The target was a VRR-NUC domain-containing protein.

Target sequence: MTYEEMIKKAQSYKMRGKPKNDEHRIQSACVRWFRLKYPKLKNVLFAVPNGGRRDAITGARLKEEGATSGVSDLILLKSNRFYGGLCIEMKKPGGRQSPAQKEWQKDAEANGAKYVVCKSLDEFMKVTIDYLNDV

Starting minibinder: QTKEFTFDDENGRTVATLIIPVSLFGRSNGDRPPEPVKVTFRAKGRTAEIEFAPDVTLEDILEFVEEFIRQ

All structures and shifts in binding described here were computed, not measured.

Round 1 put tryptophan in place of Glu10, in a loop of the starting binder, which had no reliable placement on the target. The change was predicted to be neutral, and the binder remained unplaced.

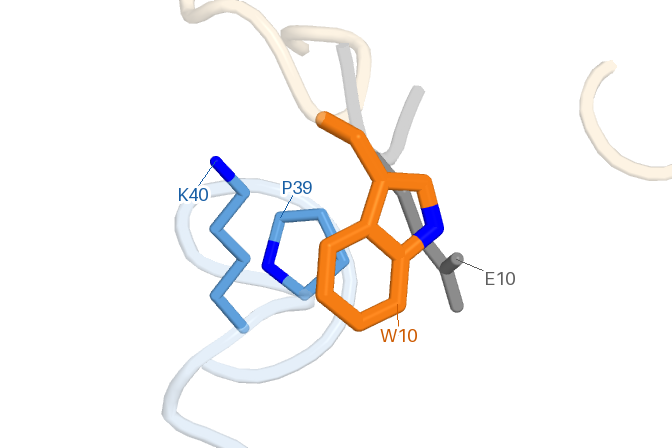
Tryptophan (orange) in place of Glu10 (gray), with target Pro39 and Lys40 (blue). Each close-up shows one of several predicted models, with close polar atoms joined by dashes; the discussion ignores those that don't recur across predictions.

Round 2 tried serine in place of Ala48, on the binder's fourth strand. Computed binding stayed about level, and no clear binding mode emerged.

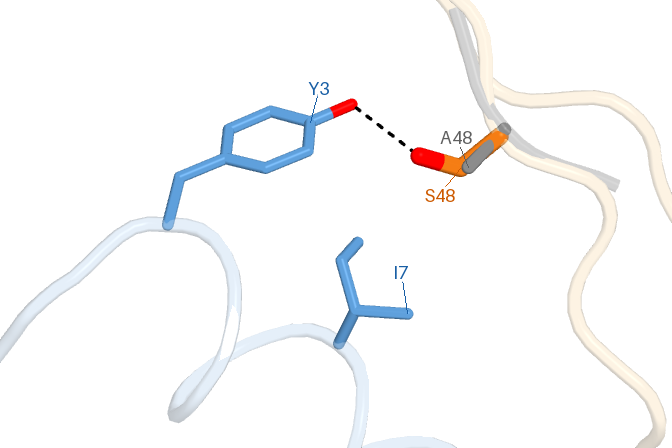
Serine in place of Ala48, with target Tyr3 and Ile7.

Round 3 put proline in place of the same Ala48. Predicted affinity was essentially unchanged, again with no dependable contacts to interpret.

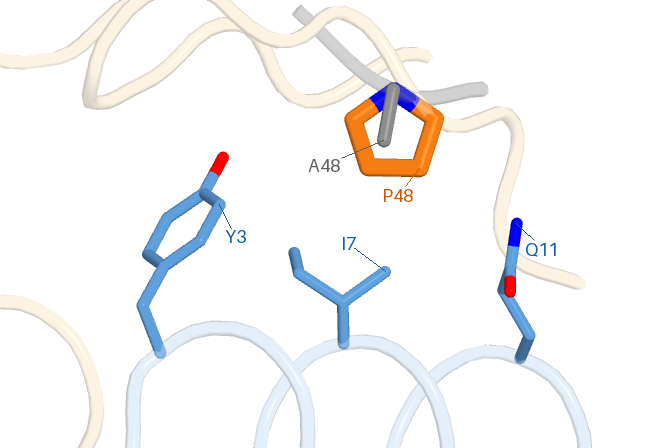
Proline in place of Ala48, with target Tyr3, Ile7 and Gln11.

Round 4 tested serine in place of Gln71, at the binder's C-terminus. This was predicted to be neutral, although the serine rested against target Met1.

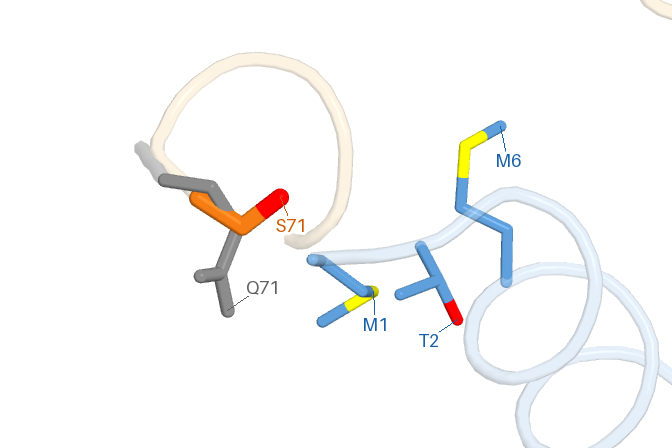
Serine in place of Gln71, with target Met1, Thr2 and Met6.

Round 5 introduced glutamine in place of Thr57, in a binder loop. Computed binding hardly moved. The glutamine only grazed target Arg25, probably too lightly to matter.

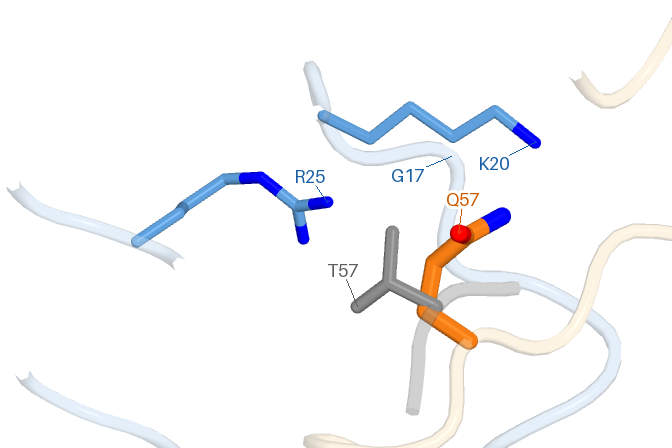
Glutamine in place of Thr57, with target Gly17, Lys20 and Arg25.

Round 6 combined two loop changes, aspartate in place of Ala53 and asparagine in place of Val56. Predicted affinity was lower than for the starting design. With neither version convincingly docked, contacts offered no explanation.

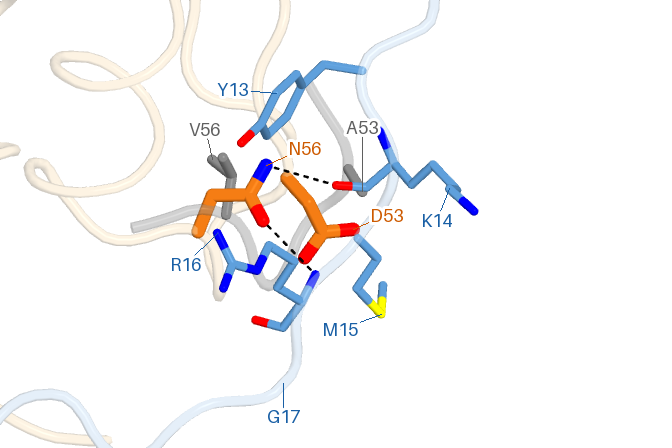
Aspartate and asparagine in place of Ala53 and Val56, with target Tyr13 through Gly17.

Round 7 paired glutamate in place of Asp60, on the second helix, with tyrosine in place of Gln71. Computed binding went down, leaving the starting design as the current lead. The placement was still too uncertain to suggest why.

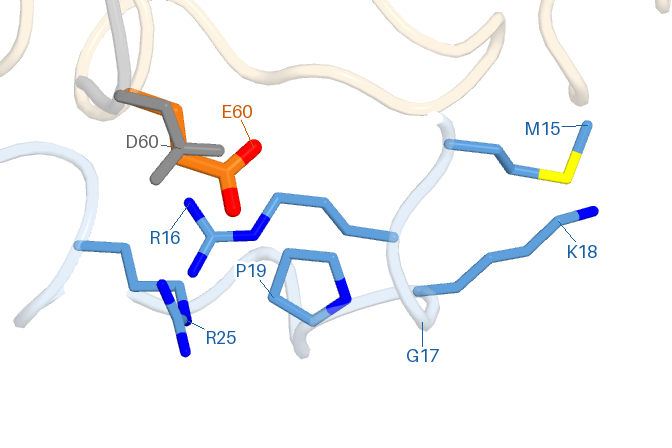
Glutamate in place of Asp60, with target Met15, Arg16 and Arg25.

Round 8 put isoleucine in place of Phe5, on the first strand, together with tryptophan in place of Glu10. Predicted affinity was far higher, and this became the current lead. The binder now had a defined position, with Ile5 against target Met125 and Trp10 against target Pro39 and Lys40. Since the tryptophan alone had been neutral, the isoleucine appeared necessary, either by itself or in cooperation with it. Its smaller, branched side chain may have fitted beside the methionine better than a ring.

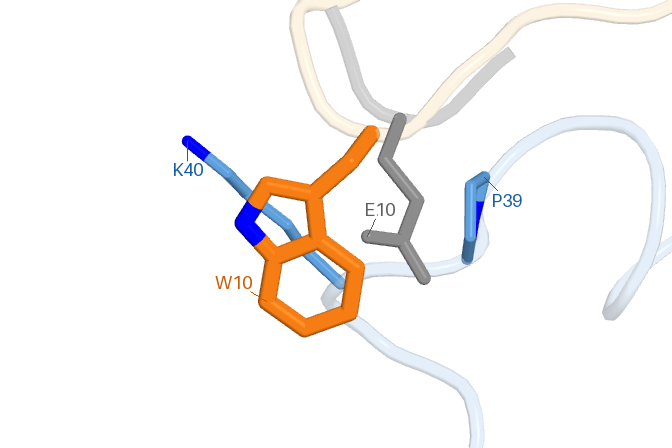
Tryptophan in place of Glu10, with target Pro39 and Lys40.

Round 9 tried tyrosine in place of Phe25 and serine in place of Phe64. The first ring had touched target Asp122 and Met125, and the second target Met6, Ala10 and Tyr13. The variant was predicted to bind far worse and lost its defined position. Serine probably removed important nonpolar packing, and the tyrosine hydroxyl may have been costly to bury, but the two were not tested separately.

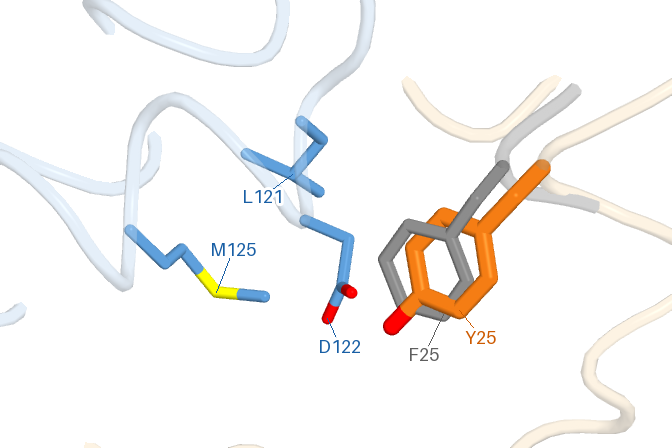
Tyrosine in place of Phe25, with target Leu121, Asp122 and Met125.

Round 10 put aspartate in place of Trp10, which lay against target Pro39 and Lys40, and arginine in place of Ala48, which touched target Tyr3. The pair was predicted to be deleterious. Asp10 made a backbone hydrogen bond to target Lys40 but left the proline, while Arg48 reached target Tyr3 and Met6. Binder Val56 and Asp60 gained contact with target Tyr13, whereas Phe64 lost it and binder Ile50 left target Ala10. The bulky arginine may have displaced useful packing, or the missing tryptophan may have mattered.

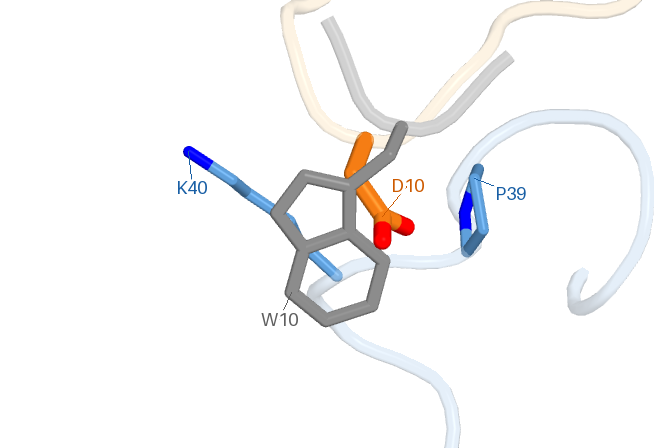
Aspartate in place of Trp10, with target Pro39 and Lys40.

Round 11 tested lysine in place of Glu63, a second-helix residue that formed a salt bridge with target Arg32. Computed binding went up, and Lys63 joined the current lead. The contacts did not explain this. The lysine still lay against target Arg32, but now brought positive charge near both it and target Arg16, and binder Asp55 and Gln71 lost hydrogen bonds to the target backbone.

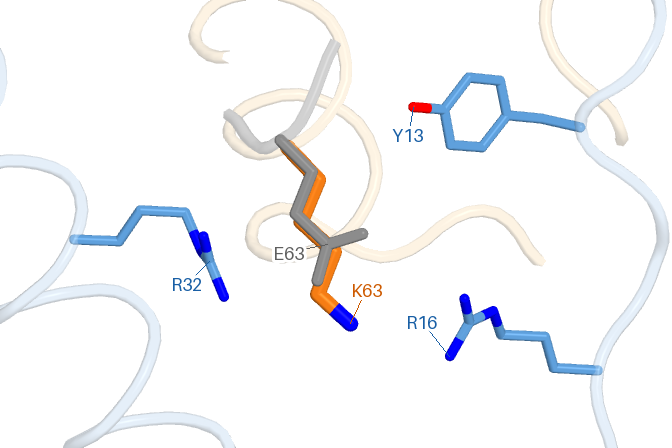
Lysine in place of Glu63, with target Tyr13, Arg16 and Arg32.

Round 12 introduced leucine in place of Asp8 and phenylalanine in place of Glu66. Asp8 had a salt bridge to target Lys37 and a backbone hydrogen bond with target Leu36, while Glu66 paired with target Arg32 and touched the same leucine. Predicted affinity was much lower, and no reliable docking remained. Removing two acids from beside this basic patch was a plausible cause, though either change could have dominated.

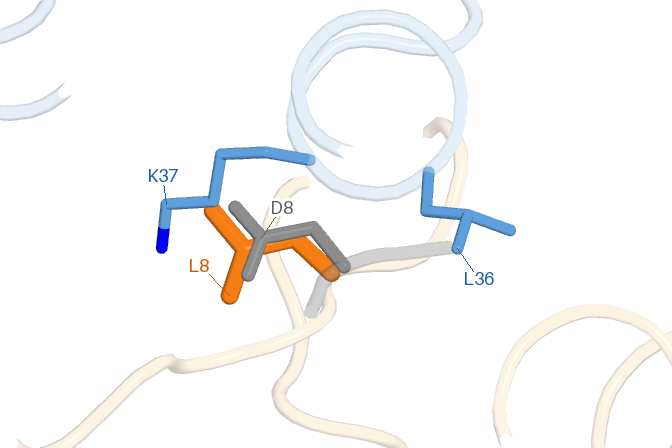
Leucine in place of Asp8, overlaid on the earlier design's pose, with target Leu36 and Lys37.

Round 13 put leucine in place of Asp9, which only brushed target Pro39, and glutamine in place of Asp60, which had a salt bridge to target Arg16. Computed binding went down sharply, and the placement became uncertain. The lost bridge may have contributed, but aspartates often stabilize turns, so Leu9 could also have disturbed the binder's own loop.

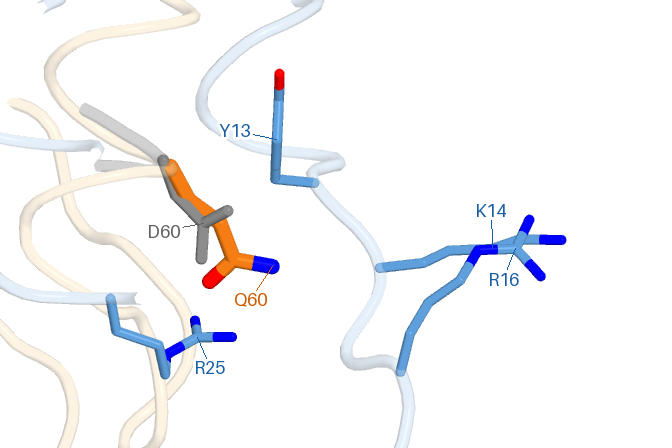
Glutamine in place of Asp60, with target Tyr13, Lys14, Arg16 and Arg25.

Round 14 tried valine in place of Asp60, the partner of target Arg16, and aspartate in place of Glu67, which touched target Lys9 and hydrogen-bonded to target Tyr13. The design was predicted to bind better, and both changes entered the current lead. Val60 nestled against target Tyr13, Lys14 and Met15, while Asp67 kept the hydrogen bond and also packed against that tyrosine. Binder Ile50 reached target Ile7, Lys63 reached target Tyr13, and Gln71 regained its hydrogen bond to the backbone of target Met1. The pair's added packing apparently outweighed the salt bridge, so losing that bridge was unlikely to be the whole story in round 13.

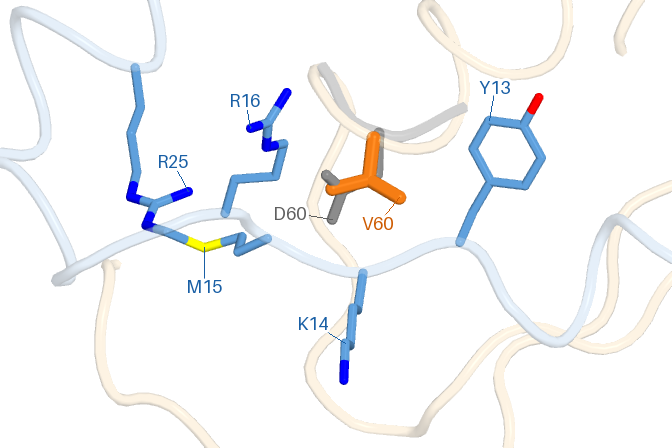
Valine in place of Asp60, with target Tyr13, Lys14, Met15 and Arg16.

Round 15 combined alanine in place of Arg46 with phenylalanine in place of Leu58. The arginine had leaned on target Tyr3 and paired with target Glu4, and the leucine had touched target Leu121. Predicted affinity was lower. Phe58 kept its partner, but Ala46 made no lasting contact. Binder Ala48 shifted from target Ile7 to Tyr3, Phe41 also left that isoleucine, and Lys63 stopped packing against target Arg32. Losing the arginine may have loosened this edge, although the larger ring could also have shifted the binder.

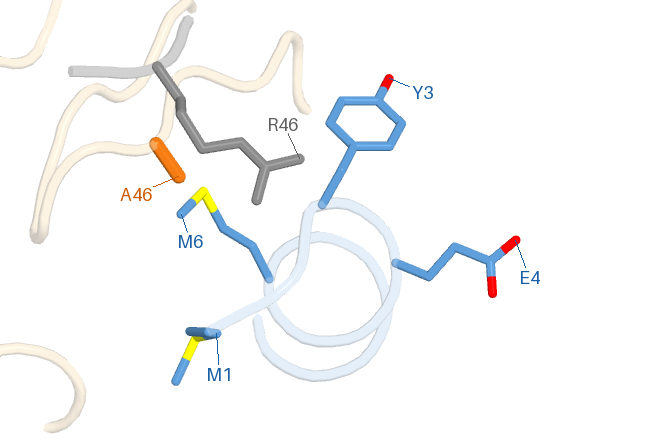
Alanine in place of Arg46, with target Met1, Tyr3, Glu4 and Met6.

Round 16 put tyrosine in place of Ala43, which skimmed target Tyr3, and glutamate in place of Lys63, which touched target Tyr13 and Arg32. This was predicted to be strongly deleterious. Glu63 formed salt bridges with target Arg16 and Arg32, while Tyr43 scarcely reached target Met6. Binder Phe41 and Ile50 lost target Ile7, and Arg46 lost its bridge to target Glu4. The tyrosine may have pushed the sheet away, though round 11 suggested that the glutamate also contributed.

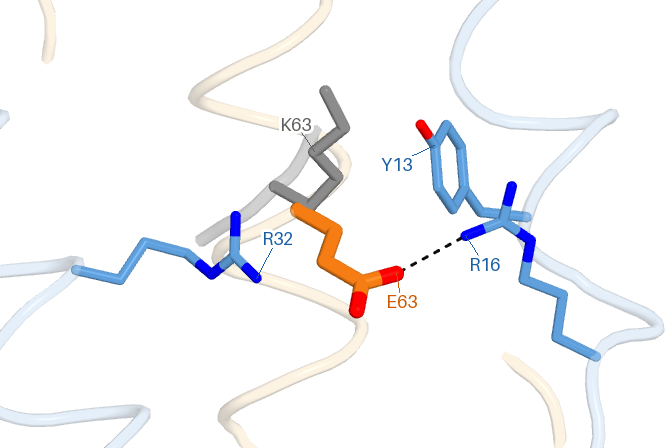
Glutamate in place of Lys63, with target Tyr13, Arg16 and Arg32.

The best design overall came from round 14 and carried Ile5, Trp10, Val60, Lys63 and Asp67. Its predicted affinity was far higher than the starting design's, and its interface was modelled with confidence.

Final sequence: QTKEITFDDWNGRTVATLIIPVSLFGRSNGDRPPEPVKVTFRAKGRTAEIEFAPDVTLEVILKFVEDFIRQ

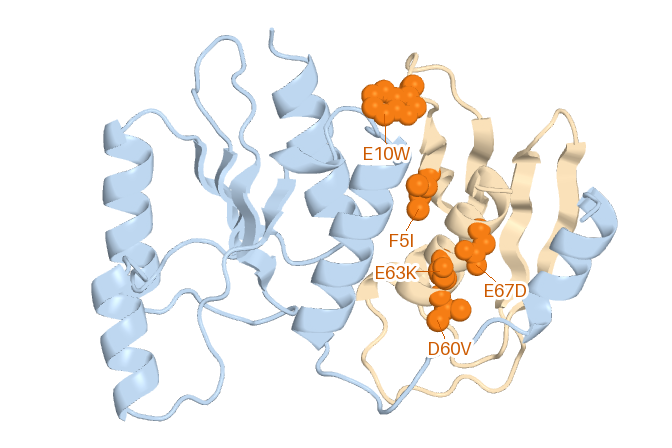
The final complex, with the target pale blue, the binder pale orange and the changed side chains as orange spheres.

The predictions favored broad nonpolar coverage of the target's helices. Binder Ile5, Phe25 and Leu58 covered the patch formed by target Leu121 and Met125, while binder Phe41, Ala48, Ile50 and Phe64 covered target Ile7, Ala10 and Tyr13. Binder Phe7 and Leu62, never varied, lay against target Trp33. The preferred combinations were a branched aliphatic residue at binder position 5 with a large aromatic at 10, and a compact hydrophobe at 60 with a short hydrogen-bonding acid at 67.

Around that packing, the favored design kept salt bridges from binder Asp8, Glu66 and Arg46 to target Lys37, Arg32 and Glu4, respectively. Charge pairing was not a sufficient guide, however, since lysine was preferred over glutamate at binder position 63. With the caution that these changes came in pairs, the predictions argued against removing those three bridges, making binder Phe25 and Phe64 more polar, putting a hydrophobe at position 9, or crowding positions 43 and 48 with large side chains.